Changes to a minibinder against phosphinothricin acetyltransferase

We started from a 79-residue helical minibinder that laid its second and third helices against a largely helix-and-loop patch of its target, a phosphinothricin acetyltransferase from Actinomycetota. The structures and binding effects described here were all predicted by computation, and none was measured.

Target sequence: MPENVTIDAVSAADAAELVAIYNHYVRTSTVTFDLDEWSVDDMLHKIDAVAALGMPFIVARIEGHSVGYGYSSQWRDKCAFNTTVENTIYVDPRHIGQGIGRNLLGELLAHSTDAGAREMIAVIANTEDAAASIALHRRFGFTEVGRMDRVGFKFDTWLGVVMLQKSLTTDA

Starting binder: MSPESVERFRRLIDRAIEKGEPKDLIELLINRLEFYAANPQAAAGFAYFSDFLKRKLADDPDMVAAADQILRELEAAAQ

This is the structural model for those sequences.
């Protein structure tokens, strides 16, 4: 089963499947702080924004169907931050536990480095639902650089984040 | 980037200005030229940007051809 997983660059045709994955987490979880579901156009805009930054947006597939995705986007909206990216990864809930997230993160790290990113940030909800993501990032050499409590509000509850960081160009 | 690629990119920006493209797109193009000129090791990222640019500028075959030529030059220099 995992040997049938491919990872390729995103195309506009993927947007409907990716937004369906994302919207599951919007509706059911605190791993994203979005309160409203995305449209297909919202996902197309994200695909374009990541491409405009010159950073990777990749999709994991099984038998032609999207089962996960990830991308590296602008950390903050000023030109001095152009070499600092934030990773985003979501896996279809029916395929969790199969190493797809680990493979996506590994490929994002490699491709982002090749594309000129020098630092990568992960901003992860500080909840039990996101503990696996925090652990995964730590295994890839991210270190915790901060926490903020009560910065999000969803499902009538306050949410915090854990911020992790990894340098991509320590050799250069 | 070679001087030829920089000039090709600058002409692309000038043409976008002449066509009245949105200010945000012009600023992005300037930012990207500066980034790739300063970071030649980032040439792989131009492939992603080039795809975006070709979609935005599909109505102008000369601008699409310029983006493709810049990509080919950066890929050749990375060999």

On binder helix 2, Leu28 rested on target Ala52, and Phe35 on target Thr83 and Gly116. Binder Asn31, Arg32 and the loop residue Asn39 hydrogen-bonded to target Asn82, the Leu53 backbone and Arg118, respectively. On helix 3, Tyr48, Phe49 and Phe52 covered the target stretch between Asp48 and Pro56, while binder Arg55 and Lys56 formed salt bridges with target Asp48.

The mutant containing Asn31Thr and Ala44Arg was predicted to bind more loosely than its parent, the best design so far. Binder position 31 lost its hydrogen bond to target Asn82, perhaps because threonine is shorter. The new arginine on helix 3 lay against target Asp114, as alanine had, without forming a salt bridge. Neither change was kept.

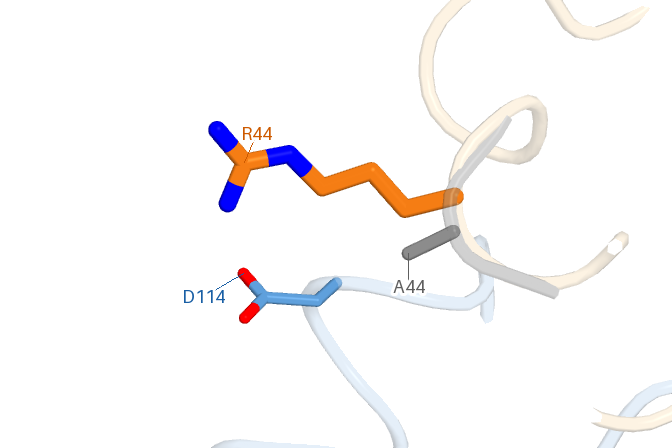
Ala44Arg beside target Asp114, with the old side chain in gray, the new one in orange and target residues in blue. Here and below, any dashes link polar atoms that lie close in one sampled model; some don't hold up in repeat predictions, and the text doesn't count them.

When Tyr36Glu and Ala42Lys were introduced, we saw far looser predicted binding. Binder Tyr36 had only grazed target Leu53 and Gly54, and binder Ala42 had brushed target Asp114 to Gly116. The mutant could not be placed reliably and was dropped. New charges may be unwelcome there, but such light contacts did not explain the loss.

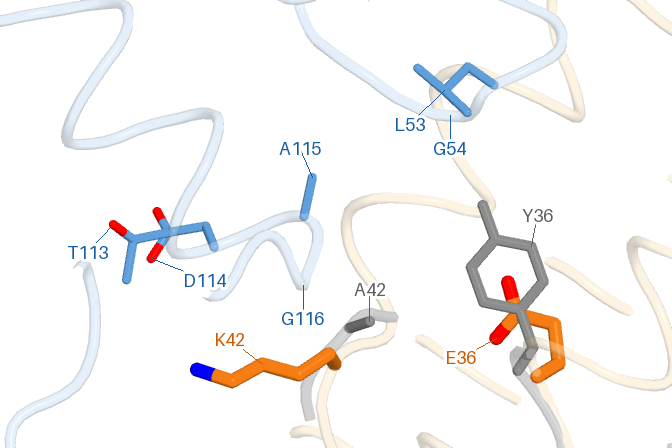
Ala42Lys and Tyr36Glu, with target Leu53, Gly54 and Thr113 to Gly116.

In the presence of Phe52Ala, modelled binding appeared greatly diminished. The binder's ring had covered target Asp48, Ala51 and Ala52, and without it no dependable arrangement emerged. A methyl group probably could not fill the space over those small target alanines, and phenylalanine stayed.

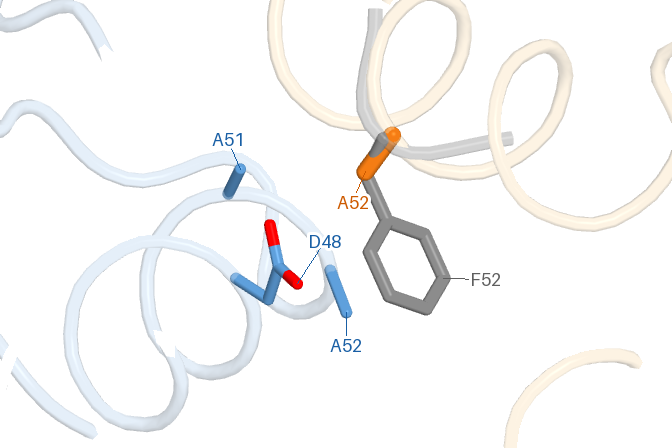
Phe52Ala, with target Asp48, Ala51 and Ala52.

The binder bearing Arg32Leu was expected to stick far worse than the parent. The arginine had reached from helix 2 to the backbone of target Leu53, a hydrogen bond that leucine's side chain cannot make. That may be why the mutant found no clear placement. Arginine was retained.

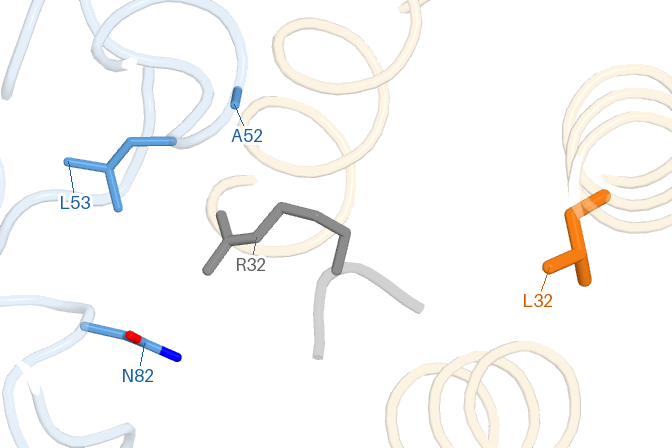
Arg32Leu laid onto the parent's pose, with target Ala52, Leu53 and Asn82.

For Phe49Tyr, the computed binding outlook was strongly negative. Binder Phe49 had rested on target Ala52 and shared a backbone hydrogen bond with target Ala51. The added hydroxyl may have been hard to accommodate, though the mutant's position was too uncertain to tell, and it was discarded.

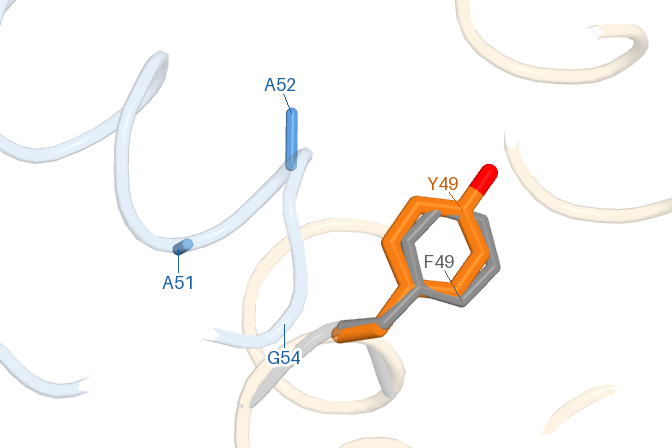
Phe49Tyr, with target Ala51, Ala52 and Gly54.

The binder bearing Ala42His greatly underperformed the parent in the predictions. Where the loop alanine had skimmed target Asp114, Ala115 and Gly116, histidine left no trustworthy complex to inspect. The cause was unclear, and the parent stood.

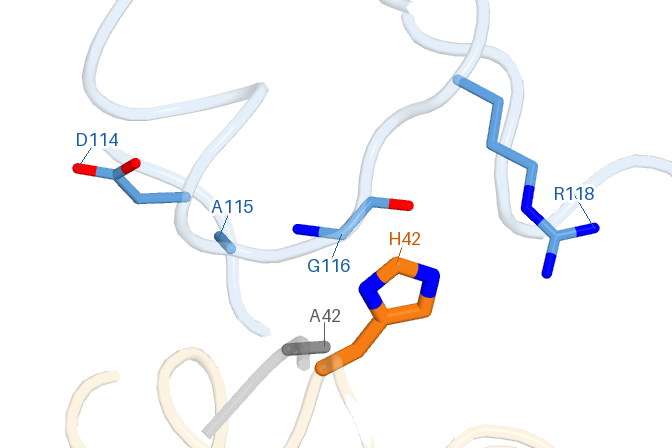
Ala42His, with target Asp114, Ala115, Gly116 and Arg118.

The sequence containing Ala42Tyr was predicted to bind more tightly, and it became the parent. Tyrosine turned alanine's glancing touch into packing against target Ala115 and Gly116. Binder Tyr48 also reached target Ala115, although binder Asn39 lost its bond to target Arg118. Given the histidine result, a ring alone seemed insufficient; tyrosine's larger, less polar ring may have suited these small residues better.

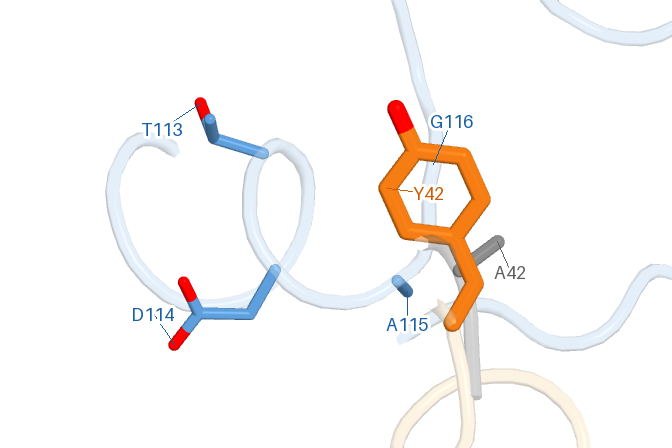
Ala42Tyr, with target Thr113 to Gly116.

When Asp14Glu, Phe49Ile and Ala58Ser were introduced, we saw far tighter predicted binding, and all three were carried forward. Binder positions 14 and 58 made no lasting contact before or after. Isoleucine gave up the backbone bond to target Ala51 but extended the packing from target Ala52 to Leu53 and Gly54. Binder Pro22 and Leu25 now met target His45, and binder Asp24 hydrogen-bonded to it.

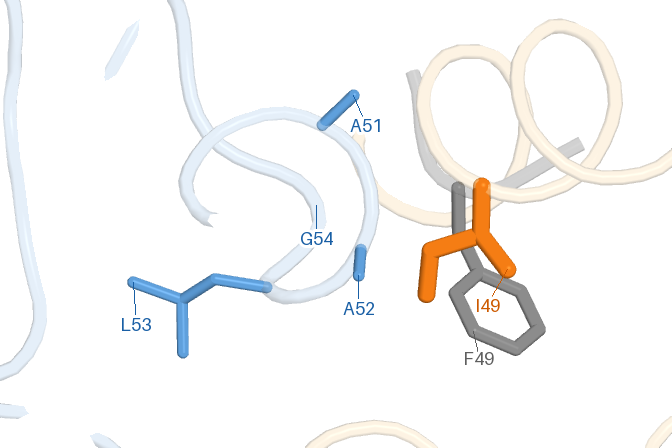
Phe49Ile, with target Ala51 to Gly54.

With the reversal Ile49Phe, modelled binding appeared sharply diminished, so isoleucine stayed. Phenylalanine packed only against target Ala52, and the contacts with target His45 vanished, despite gains such as binder Asn31 meeting target Cys79. This mutant isolated position 49 as important to the previous gain. The smaller, branched side chain probably let the start of helix 2 settle against the target.

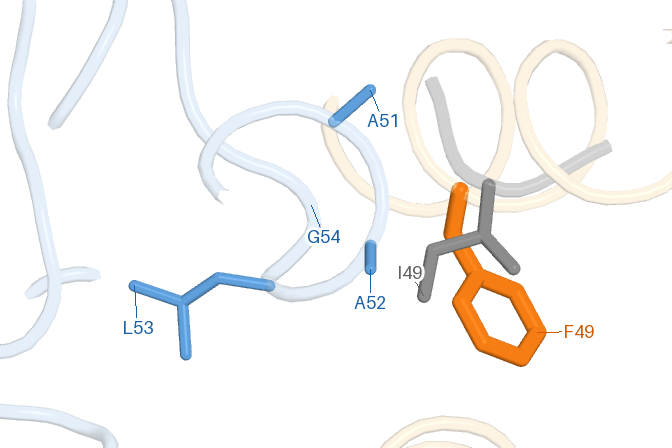
Ile49Phe, with target Ala51 to Gly54.

The binder bearing Gln41Gly was expected to stick about as well as the parent. Neither residue at this loop position held on to the target, which fitted the outcome, and the change was not adopted.

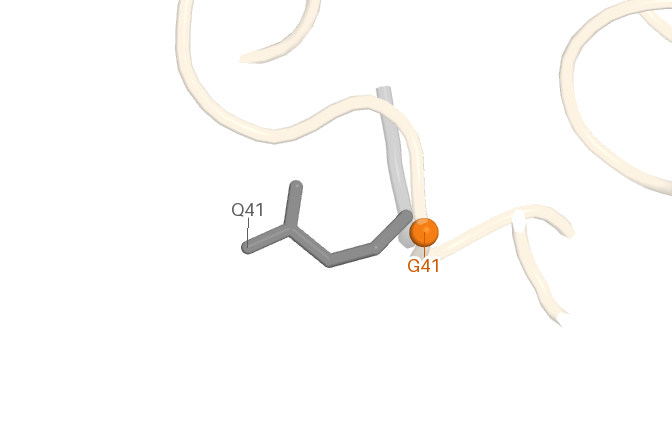
Gln41Gly, with no target residue near enough to be drawn.

For Glu21Tyr with Ala44Gly, the computed outlook was positive, and this mutant became the parent. Binder position 21 had no stable contact either way. Glycine eased away from target Asp114, while its binder neighbour Gly45 gained a backbone-to-backbone hydrogen bond with target Ala115. Binder Arg32 bonded to target Asn82, and binder Tyr42 traded target Gly116 for Thr83. Removing the methyl may have let the backbones approach, but neither change was tested alone.

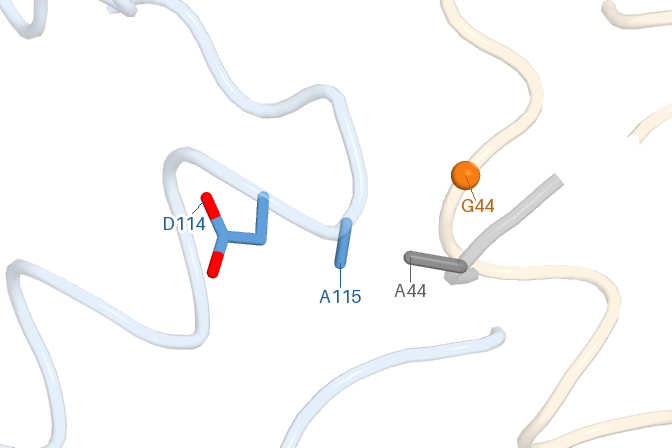
Ala44Gly, with target Asp114 and Ala115.

The binder bearing Tyr36Thr and Lys56Asn fell far short of the parent in the predictions and was set aside. Threonine lost tyrosine's light touch on target Leu53 and Gly54, and asparagine reduced the salt bridge with target Asp48 to a hydrogen bond. Binder Leu28 also left target Ala52, and the newly gained bonds to target Asn82 and Ala115 broke. Either lost charge or lost bulk could have been responsible.

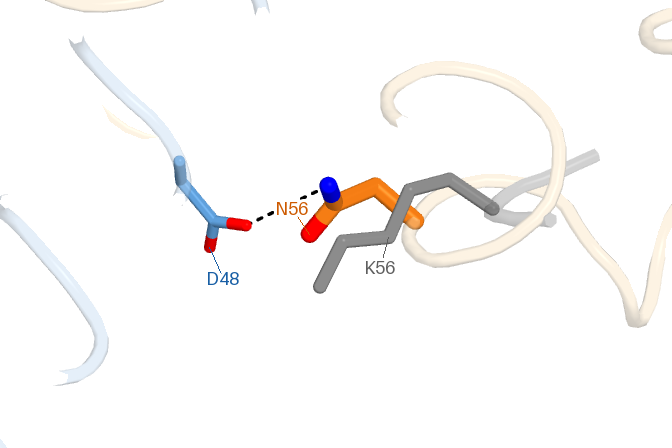
Lys56Asn, with target Asp48.

The sequence containing Gly44Lys was predicted to bind far more loosely, so glycine remained. Lysine pressed against target Asp114, which glycine had only skimmed, but formed no salt bridge. Farther off, binder Leu25 lost target His45 and Ala49, and binder Leu28 lost that alanine too. A long side chain here may have tilted the binder, which would also fit the earlier arginine mutant.

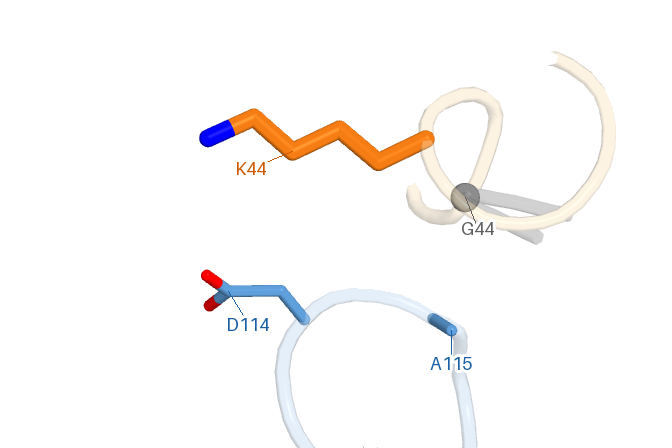
Gly44Lys, with target Asp114 and Ala115.

When Leu25Tyr, Asn31Gln and Lys56Asn were introduced, we saw much looser predicted binding, and none was kept. Tyrosine only brushed target His45, Asp48 and Ala49, where leucine had packed, and binder Pro22 and Asp24 let go of that histidine. Glutamine exchanged the bond to target Asn82 for contact with Cys79, and the salt bridge to target Asp48 again became a hydrogen bond. Their separate effects could not be untangled.

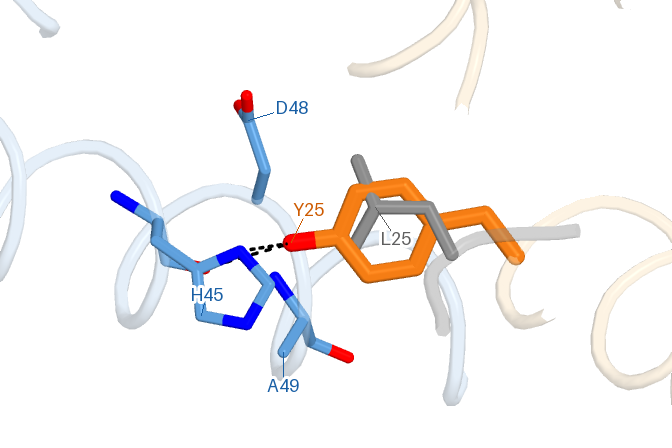
Leu25Tyr, with target His45, Asp48 and Ala49.

In the presence of Tyr42Ala and Tyr48Arg, modelled binding appeared much weaker, and both tyrosines stayed. Alanine gave up the packing on target Thr83 and Arg118. Arginine still lay along target Gly54 to Pro56 but missed target Ala115, which also lost its bond to binder Gly45. The loss of either aromatic face may have contributed.

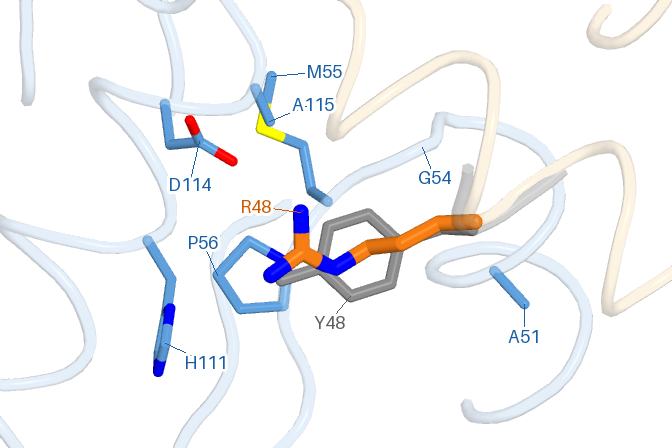
Tyr48Arg, with target residues including Gly54, Met55, Pro56 and Ala115.

The binder bearing Leu28Ile was expected to stick about as well as the parent and was not adopted. Isoleucine kept leucine's contacts with target Ala49 and Ala52 and added Leu53, while binder Arg32 lost its bond to target Asn82. The gain and loss may have cancelled.

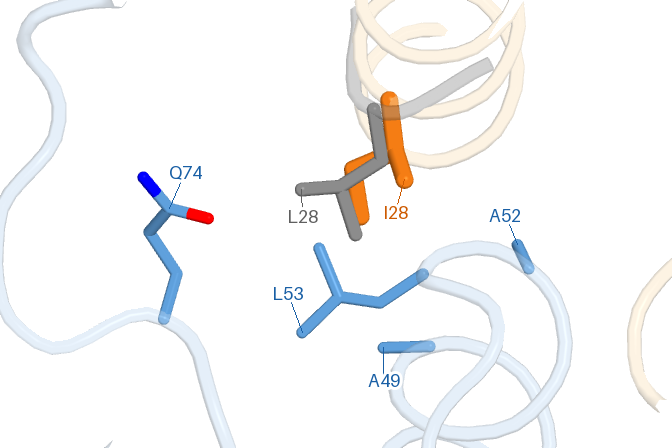
Leu28Ile, with target Ala49, Ala52, Leu53 and Gln74.

The best design overall carried Asp14Glu, Glu21Tyr, Ala42Tyr, Ala44Gly, Phe49Ile and Ala58Ser. It was predicted to bind far better than the start, with a confidently modelled interface.

Final binder: MSPESVERFRRLIERAIEKGYPKDLIELLINRLEFYAANPQYAGGFAYISDFLKRKLSDDPDMVAAADQILRELEAAAQ

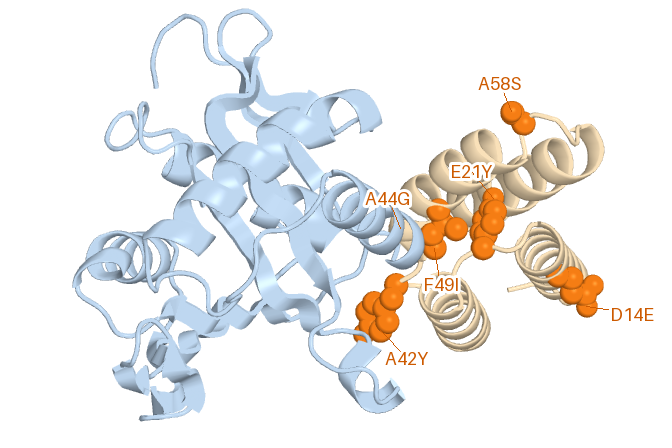
The final complex, with the target in pale blue, the binder in pale orange and side chains that differ from the start as orange spheres.

So what did this target want from a binder? The predictions favored a nonpolar center over target Ala49 to Pro56: binder Leu25, leucine or isoleucine at 28, Tyr48, Phe52 and, notably, isoleucine at 49. At one edge they favored binder Pro22 and Asp24 against target His45. At the other they favored binder Phe35 and Tyr42 on target Thr83, with glycine at binder position 44 beside the backbone bond to target Ala115. Polar support came from binder Asn31 and Arg32 at target Asn82, and binder Lys56 at target Asp48.

In the binder, the predictions argued against aromatic rings at 49, alanine at 52, leucine at 32, histidine at 42 and lysine at 44. Replacing Leu25, Asn31, Tyr36, Tyr48 or Lys56 also looked unfavorable, although those changes were only seen in combination.